# Designing a minibinder for a Rhodothermus cytoskeletal protein

The target is a polymer-forming cytoskeletal protein from Rhodothermus, possibly a single domain of it.

Target sequence: MSRASGTPAPGQLNLVGEGTVFEGTLRTPHDIRISGKVIGTLYVQGKAIIAAEGVLEGQLHARSADVAGQVQGDLIIEETLLLKDSARVEGRIQTGRLVVEAGAIFDGECRMGKIDRVIETKATPSADKEAATPARDAARARKADVEPGAGA

The site runs from G96 to K114, a stretch of strands and loops with hydrophobic side chains at L98, V99, V100, F106 and M112. The binder has 92 residues, so any higher number belongs to the target.

Starting design: HEYTFSEEMLEFFKKFKEFIEEHEELRDKFSMDETPDSLKFTFNADGDPGELILKGAHPESAKFAFFAFLDSAAEKFPDNPEFLEFVKKLKQ

Structure prediction before any mutation:
């Protein structure tokens, strides 16, 4: 009798294995585990796990994250960020809940609370008046005359 | 023993707790809960919560995280100058 009869379907688990280097942008509705190196941006709708041997250089956007490895860049975590004993983080943390274990080291900036849209630029404070109206009119007011004859 | 904080950090936690207890309008906006192996701090600005849990964190990391928690909370209560001043003085 096999315990593997419930084998996960392809795409149920994303893994960047030890020794693998991924460079680019990855988007997934699922969880991901990083045991190799990622250079770039991860958009994870589920949970991201950065293993003790894992390295991220760039940005991680996730619902939750467990970090045991190295991160250089930004962690934008909607719910819970757990920094485990071996975690080493340099850069910016934005998360609703931060959990810090005994050996974790982080350096840079940390902000707790709801994730907002400041990732557009670091100078987003000057756009407060634009954010007040959900930008429904931002592009429509100028060039909203899309004529059907343009394509023929 | 295992999850000790420096005397400086314990004084920060005490001052924060006393400040919140003395300010009724902030009392239900913040909590500080101690368990055998962690300290949990929360703020809730009308559904915009932030939480910090320290599980015997390294002293430097604990200080950074606590001050980051206070700074994050201060951004949510811009209409409370006494809290803003408290945070500023505590960090000096």
């Amino acid at each position: 009798m096999s315990r593997a009869s419930g084998t996960p379907a392809p795409g149920q688990l994303n893994l960047v294995g030890e020794g693998t280097v991924f460079e680019g942008t990855l988007r997934t509705p699922h969880d991901i585990r990083i045991s190799g190196k990622v250079i770039g941006t991860l958009y994870v709708q589920g949970k991201a796990i950065i293993a003790a041997e894992g390295v991220l250089e760039g940005q991680l956007h996730a619902r939750s994250a467990d970090v045991a490895g190295q991160v250089q860049g930004d962690l934008i975590i909607e719910e819970t960020l757990l920094l485990k004993d071996s975690a080493r983080v340099e850069g910016r943390i934005q998360t609703g809940r931060l959990v810090v274990e005994a050996g974790a080291i982080f350096d840079g900036e940390c902000r707790m609370g709801k994730i907002d849209r400041v990732i557009e630029t670091k100078a987003t404070p000057s756009a407060d008046k634009e954010a007040a109206t959900p930008a429904r009119d931002a592009a429509r007011a100028r060039k909203a005359d899309v004529e059907p004859g343009a394509g023929a | 023993h295992e999850y000790t904080f420096s005397e400086e950090m314990l004084e920060f936690f005490k001052k924060f707790k006393e400040f919140i207890e003395e300010h009724e309008e902030l009392r239900d906006k913040f909590s500080m809960d101690e368990t055998p192996d962690s300290l949990k701090f929360t703020f809730n600005a009308d559904g915009d919560p932030g939480e910090l849990i320290l599980k015997g964190a390294h002293p430097e990391s604990a200080k950074f995280a606590f001050f980051a928690f206070l700074d994050s909370a201060a951004e949510k209560f811009p209409d409370n100058p006494e809290f803003l001043e408290f945070v500023k003085k505590l960090k000096q």

The binder's third strand pairs with the target backbone around L98 and V100. A loop continues past A102, and the third helix lies across F106, C110 and M112. All structures and binding effects here are model predictions, not experimental findings. Each trial changes the best design so far and is ranked against it.

## The paired strand and its surroundings

Trial 1 combines D48Y and E51Y in the strand, G56W in the loop and F64L in the helix. It ranks far lower, with no reliable placement on the target. Originally, D48 hydrogen-bonds to the K114 backbone, E51 forms a salt bridge with R97, and F64 rests on F106. Removing acids beside basic target residues may be costly, but no replacement is tested alone.

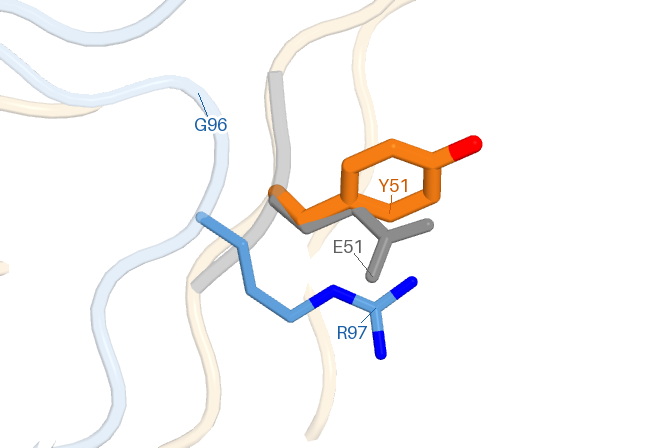
E51Y beside target G96 and R97, with the old side chain gray, the new one orange and the target blue. In every panel, a dashed line is a polar contact in that particular model; the text goes by what most predictions agree on, which may be fewer bonds.

Trial 2 makes F43L in the second strand, P49K and E51Y in the third, and S61L in the helix. This too ranks far lower, and its pose is uncertain. Tyrosine cannot reproduce the salt bridge to R97, leucine lacks the hydroxyl of S61, which bonds to the A104 backbone, and F43 gives up the ring that lies against M112.

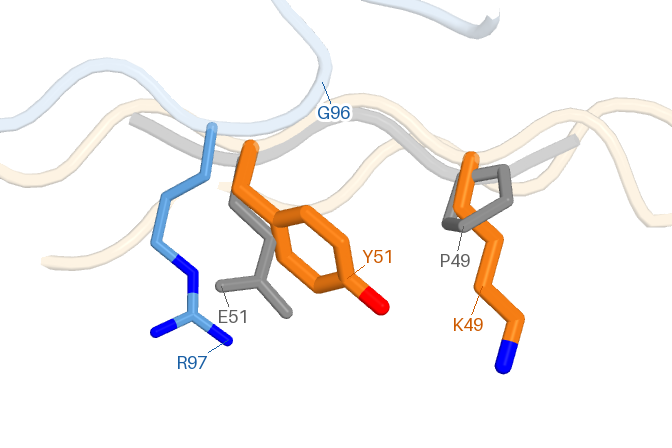
E51Y and P49K, with target G96 and R97.

In trial 3, the strand takes P49R and L52P, the loop A57S and the helix A68L. The ranking falls steeply, and no dependable complex emerges. L52 normally nestles against L98 and M112, and A68 against C110. Proline lacks a backbone NH and fits poorly within strands, making L52P a plausible culprit.

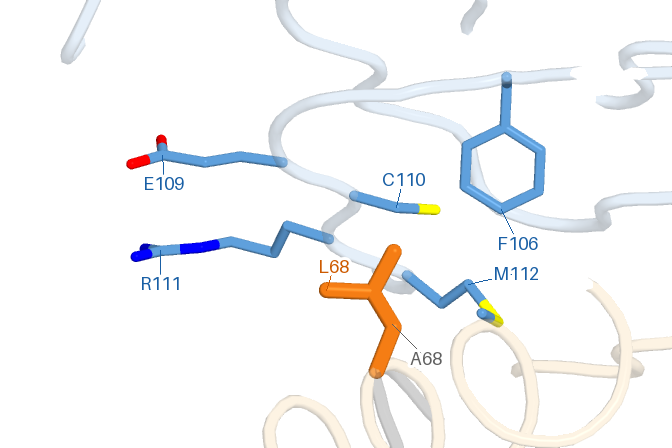
A68L near target F106, C110 and M112, with the variant overlaid on the earlier design's pose.

Trial 4 joins L52M and I53V in the strand to A57I and A68K, and ranks much lower. M52 still meets L98 and M112, while V53 keeps its backbone pairing and its contact with V99. K68 even adds a hydrogen bond to the G108 backbone, though binder H58 loses its backbone bond to A102. Such modest changes do not readily explain the drop.

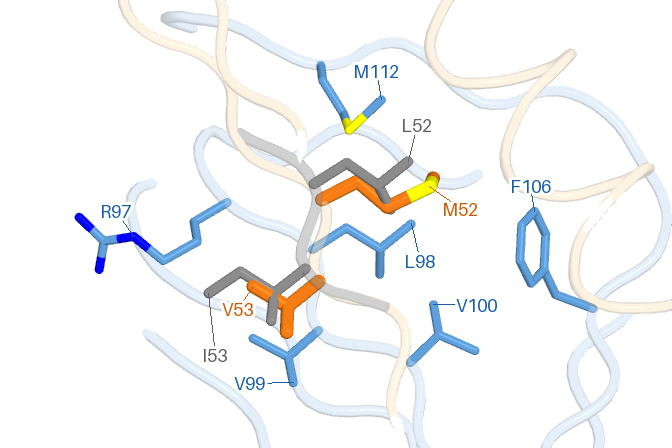
I53V and L52M among target L98, V99, V100 and M112.

## The loop and the helix face

Trial 5 changes only the loop, with K55L and A57G, and ranks about the same. Like the lysine, L55 lies against V99 and E101 and bonds through its backbone to V100 and A102. This suggests that a positive charge is unnecessary here. Position 57 still only grazes A102, and the H58 bond disappears without evident cost. Neither replacement is kept.

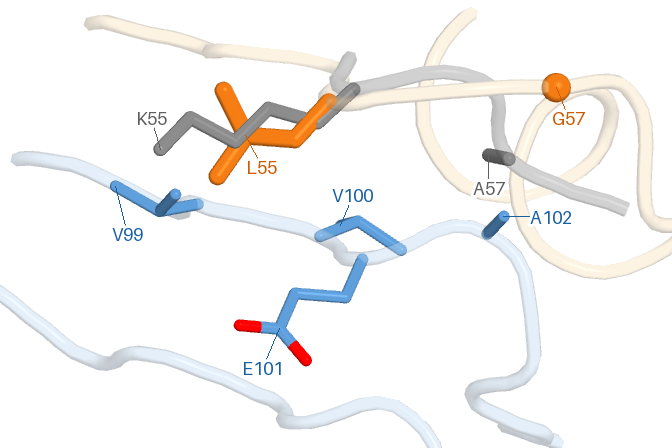
K55L and A57G alongside target V99, V100, E101 and A102.

With E51L in the strand, K55W and A57N in the loop, and S72E in the helix, trial 6 ranks far lower. The model cannot dock it with confidence. The R97 salt bridge is again sacrificed, and a larger, charged side chain replaces S72, which sits against M112 and bonds to its backbone. Either could contribute.

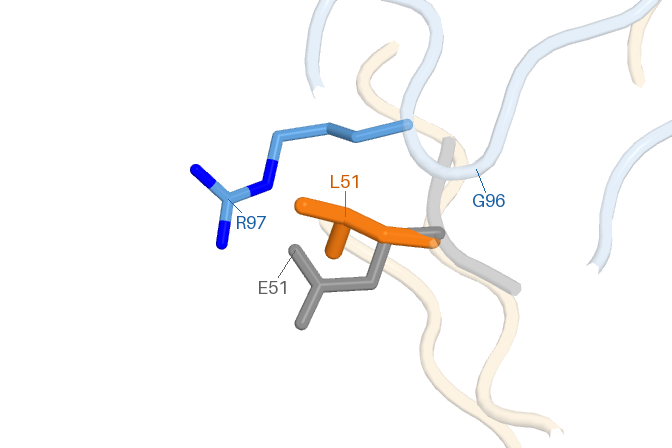
E51L near target G96 and R97, with the variant overlaid on the earlier design's pose.

Trial 7 enlarges helix residues through A65I and S72W, and the result ranks much lower. Where alanine hardly reaches the target, I65 contacts L98, V100 and F106. W72 spreads over R111, M112 and G113, retaining the bond to M112. However, F43 leaves M112, and the bonds from H58 to A102 and from S61 to A104 are lost. The added bulk may disturb how the binder sits.

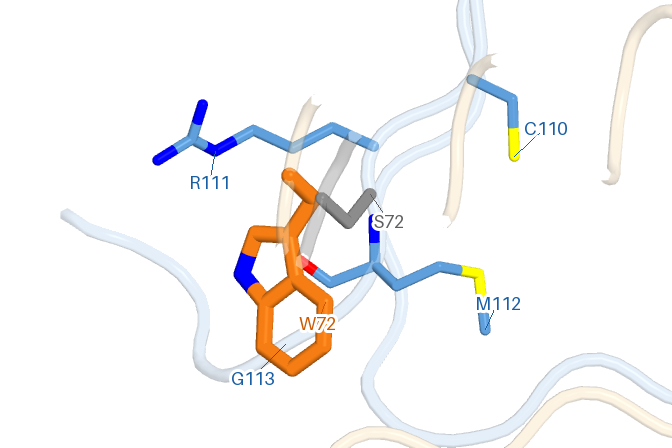
S72W beside target C110, R111, M112 and G113.

Trial 8 pairs D48Y in the strand with A68V in the helix. It ranks far lower and has no trustworthy pose. Tyrosine removes the acid beside K114, while branched valine may crowd C110 and suits a helix less well than alanine does.

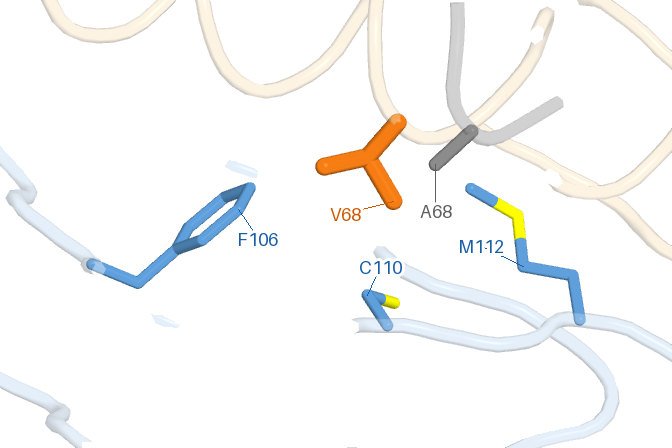
A68V with target F106, C110 and M112.

## The strand and its flanking contacts

Trial 9 brings D48E, E51Y and L54R to the strand and E75D to the helix. Its rank is much lower, its placement unresolved. Besides losing the acid facing R97, it puts a charge where L54 makes hydrophobic contact with V100. The acids facing K114 and R111 also change length.

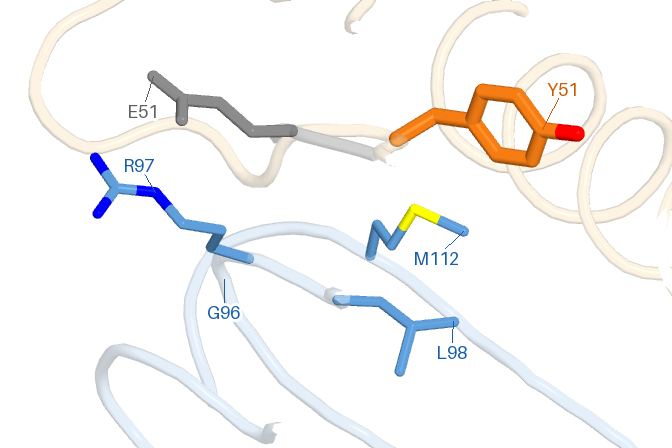
E51Y near target G96, R97, L98 and M112, with the variant overlaid on the earlier design's pose.

Trial 10 consists of L52I in the strand and E75D in the helix, and ranks far lower. I52 still touches L98 and M112, and D75 still forms the salt bridge with R111. The contacts leave this unexplained, although side-chain shape or aspartate's weaker helix preference might matter.

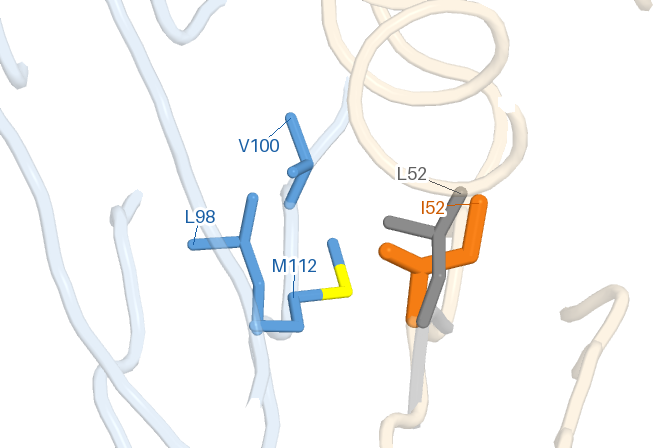
L52I facing target L98, V100 and M112.

Trial 11 introduces G47D just before the strand, K55R and G56Y just after it, and S72M in the helix. It ranks much lower, without a credible docking arrangement. The original glycines only brush K114 and A102, but they may allow turns that other residues resist. The small hydroxyl side chain beside M112 is also gone.

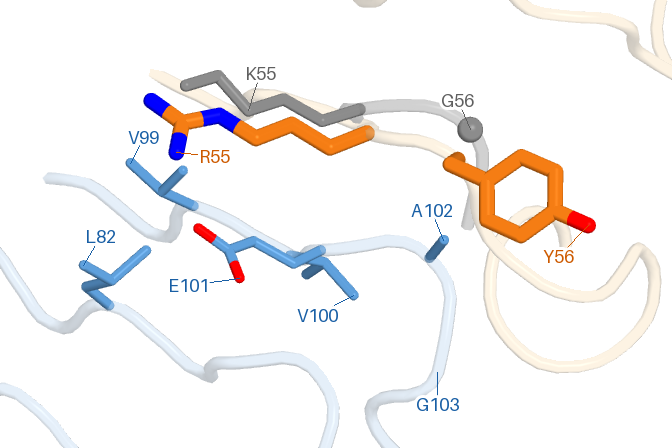
K55R and G56Y near target V99 through G103, with the variant overlaid on the earlier design's pose.

L52H and I53F, neighbors in the strand, make up trial 12, which ranks far lower. The binder moves to a different pose. H52 hydrogen-bonds to target T28 and touches target P29, while F53 pairs with target R27. Leucine and isoleucine probably suit the hydrophobic L98 and V99 edge better. The starting design remains the best design so far.

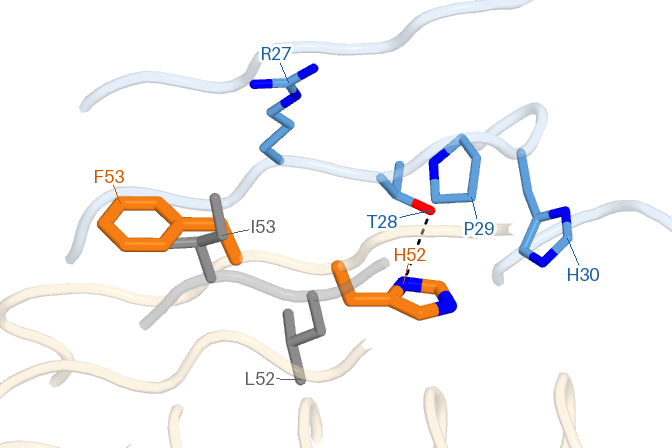
L52H and I53F with target R27, T28, P29 and H30, the earlier binder overlaid on the variant's pose.

## Around F106, V100 and C110

Trial 13 makes S61T and F64N in the helix, and ranks higher. T61 keeps the hydrogen bond to the A104 backbone, adds one to the F106 backbone and leans against F106. N64 preserves contact with F106 despite having no ring, and the H58 bond to A102 drops out. Small polar residues may suit this mix of accessible backbone and aromatic surface, though their separate effects are unknown. Both are carried forward.

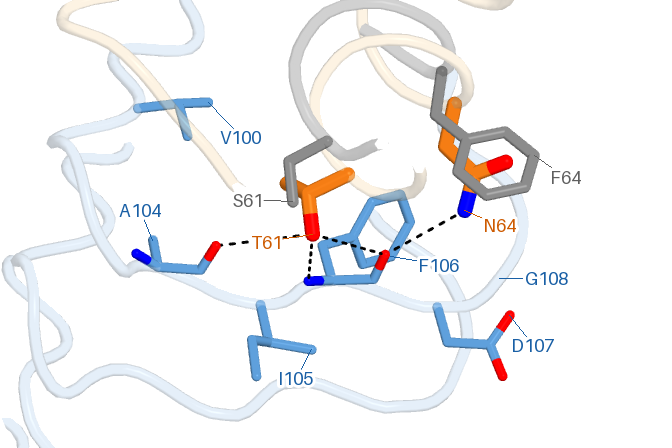
S61T and F64N with target A104, I105, F106 and D107.

Trial 14 adds the loop replacements G56Y and A57K, and ranks far lower. Y56 gains contact with A102, and S72 with R111. However, K57 loses the contact with V100 that A57 makes in the best design so far, and neither T61 nor N64 still packs against F106. A bulkier loop may displace the start of the helix.

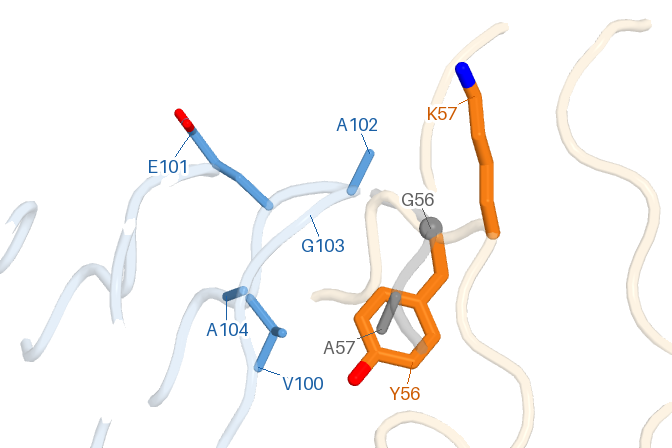
G56Y and A57K beside target V100 through A104.

For trial 15, L52F in the strand accompanies A57G in the loop, and the design ranks lower. F52 reaches V100 as well as L98 and M112, and H58 gains a backbone bond to A104. Meanwhile, G57 only skims V100, and N64 loses F106. The ring may fit less well than leucine, or the missing alanine methyl may now matter.

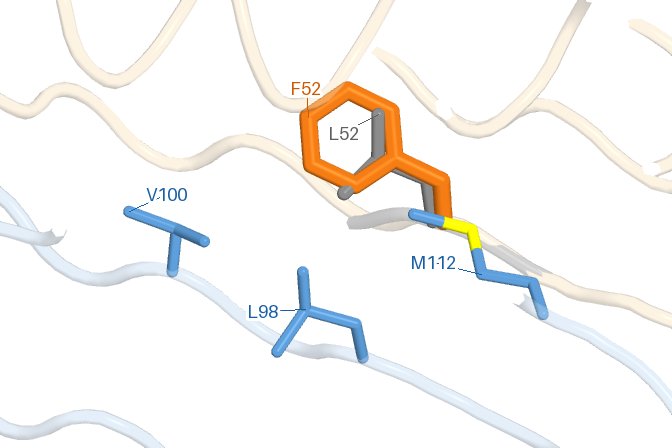
L52F against target L98, V100 and M112.

Trial 16 combines P49K in the strand, K55Y in the loop, and P59K and A68G in the helix. It ranks higher, and all are kept. Y55 retains the backbone bonds to V100 and A102 but lies against V99 rather than E101, a reasonable match for an aromatic ring. G68 has only slight contact with C110, and S72 now meets R111, perhaps because the helix can settle closer. K49 scarcely reaches the target, and K59 makes no lasting contact. Credit cannot be assigned to any one replacement.

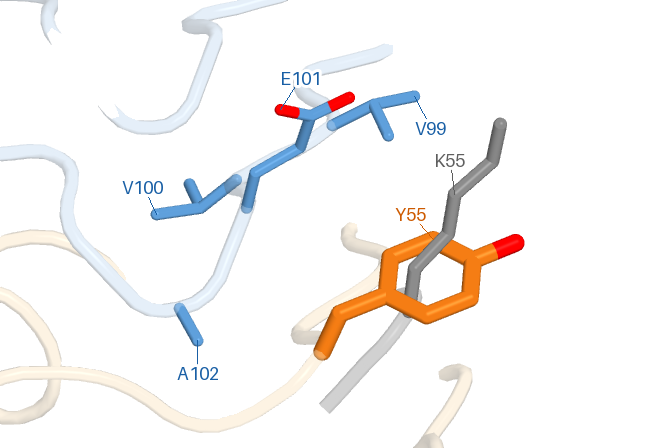
K55Y with target V99, V100, E101 and A102.

## What the target favors

The best design overall carries P49K, K55Y, P59K, S61T, F64N and A68G. It ranks far higher than the start and has a confidently predicted interface, in which N64 also hydrogen-bonds to the F106 backbone.

Final design: HEYTFSEEMLEFFKKFKEFIEEHEELRDKFSMDETPDSLKFTFNADGDKGELILYGAHKETAKNAFFGFLDSAAEKFPDNPEFLEFVKKLKQ

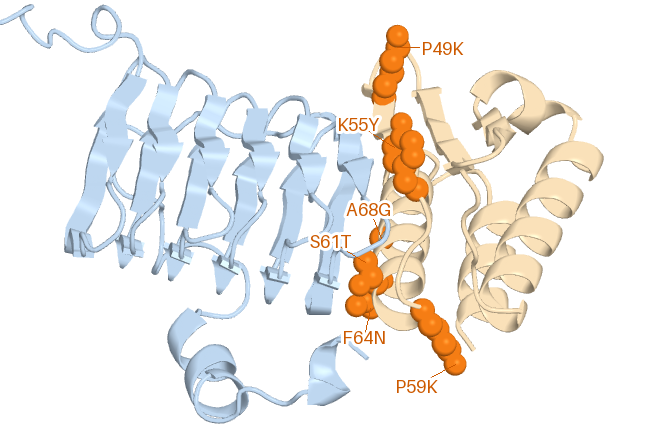
The final complex, with the target pale blue, the binder pale orange and side chains that differ from the start as orange spheres.

The predictions favor a binder strand whose backbone, at positions 51, 53 and 55, pairs with target G96, L98, V100 and A102. Binder L52, I53, L54 and Y55 cover L98 through V100, while F43, L52 and F69 surround M112. At the margins, binder D48, E51 and E75 face K114, R97 and R111. Along the helix, the favored side chains are small: polar T61 and N64 at F106, glycine or alanine at 68 near C110, and serine at 72 beside M112.

The predictions argue against replacing binder L52 or those acids, even conservatively, and against adding bulk at 56, 57, 65, 68 or 72. These cautions come from combined replacements, so each is tentative. Extra local contacts alone do not ensure better predicted binding, especially when contacts elsewhere are lost.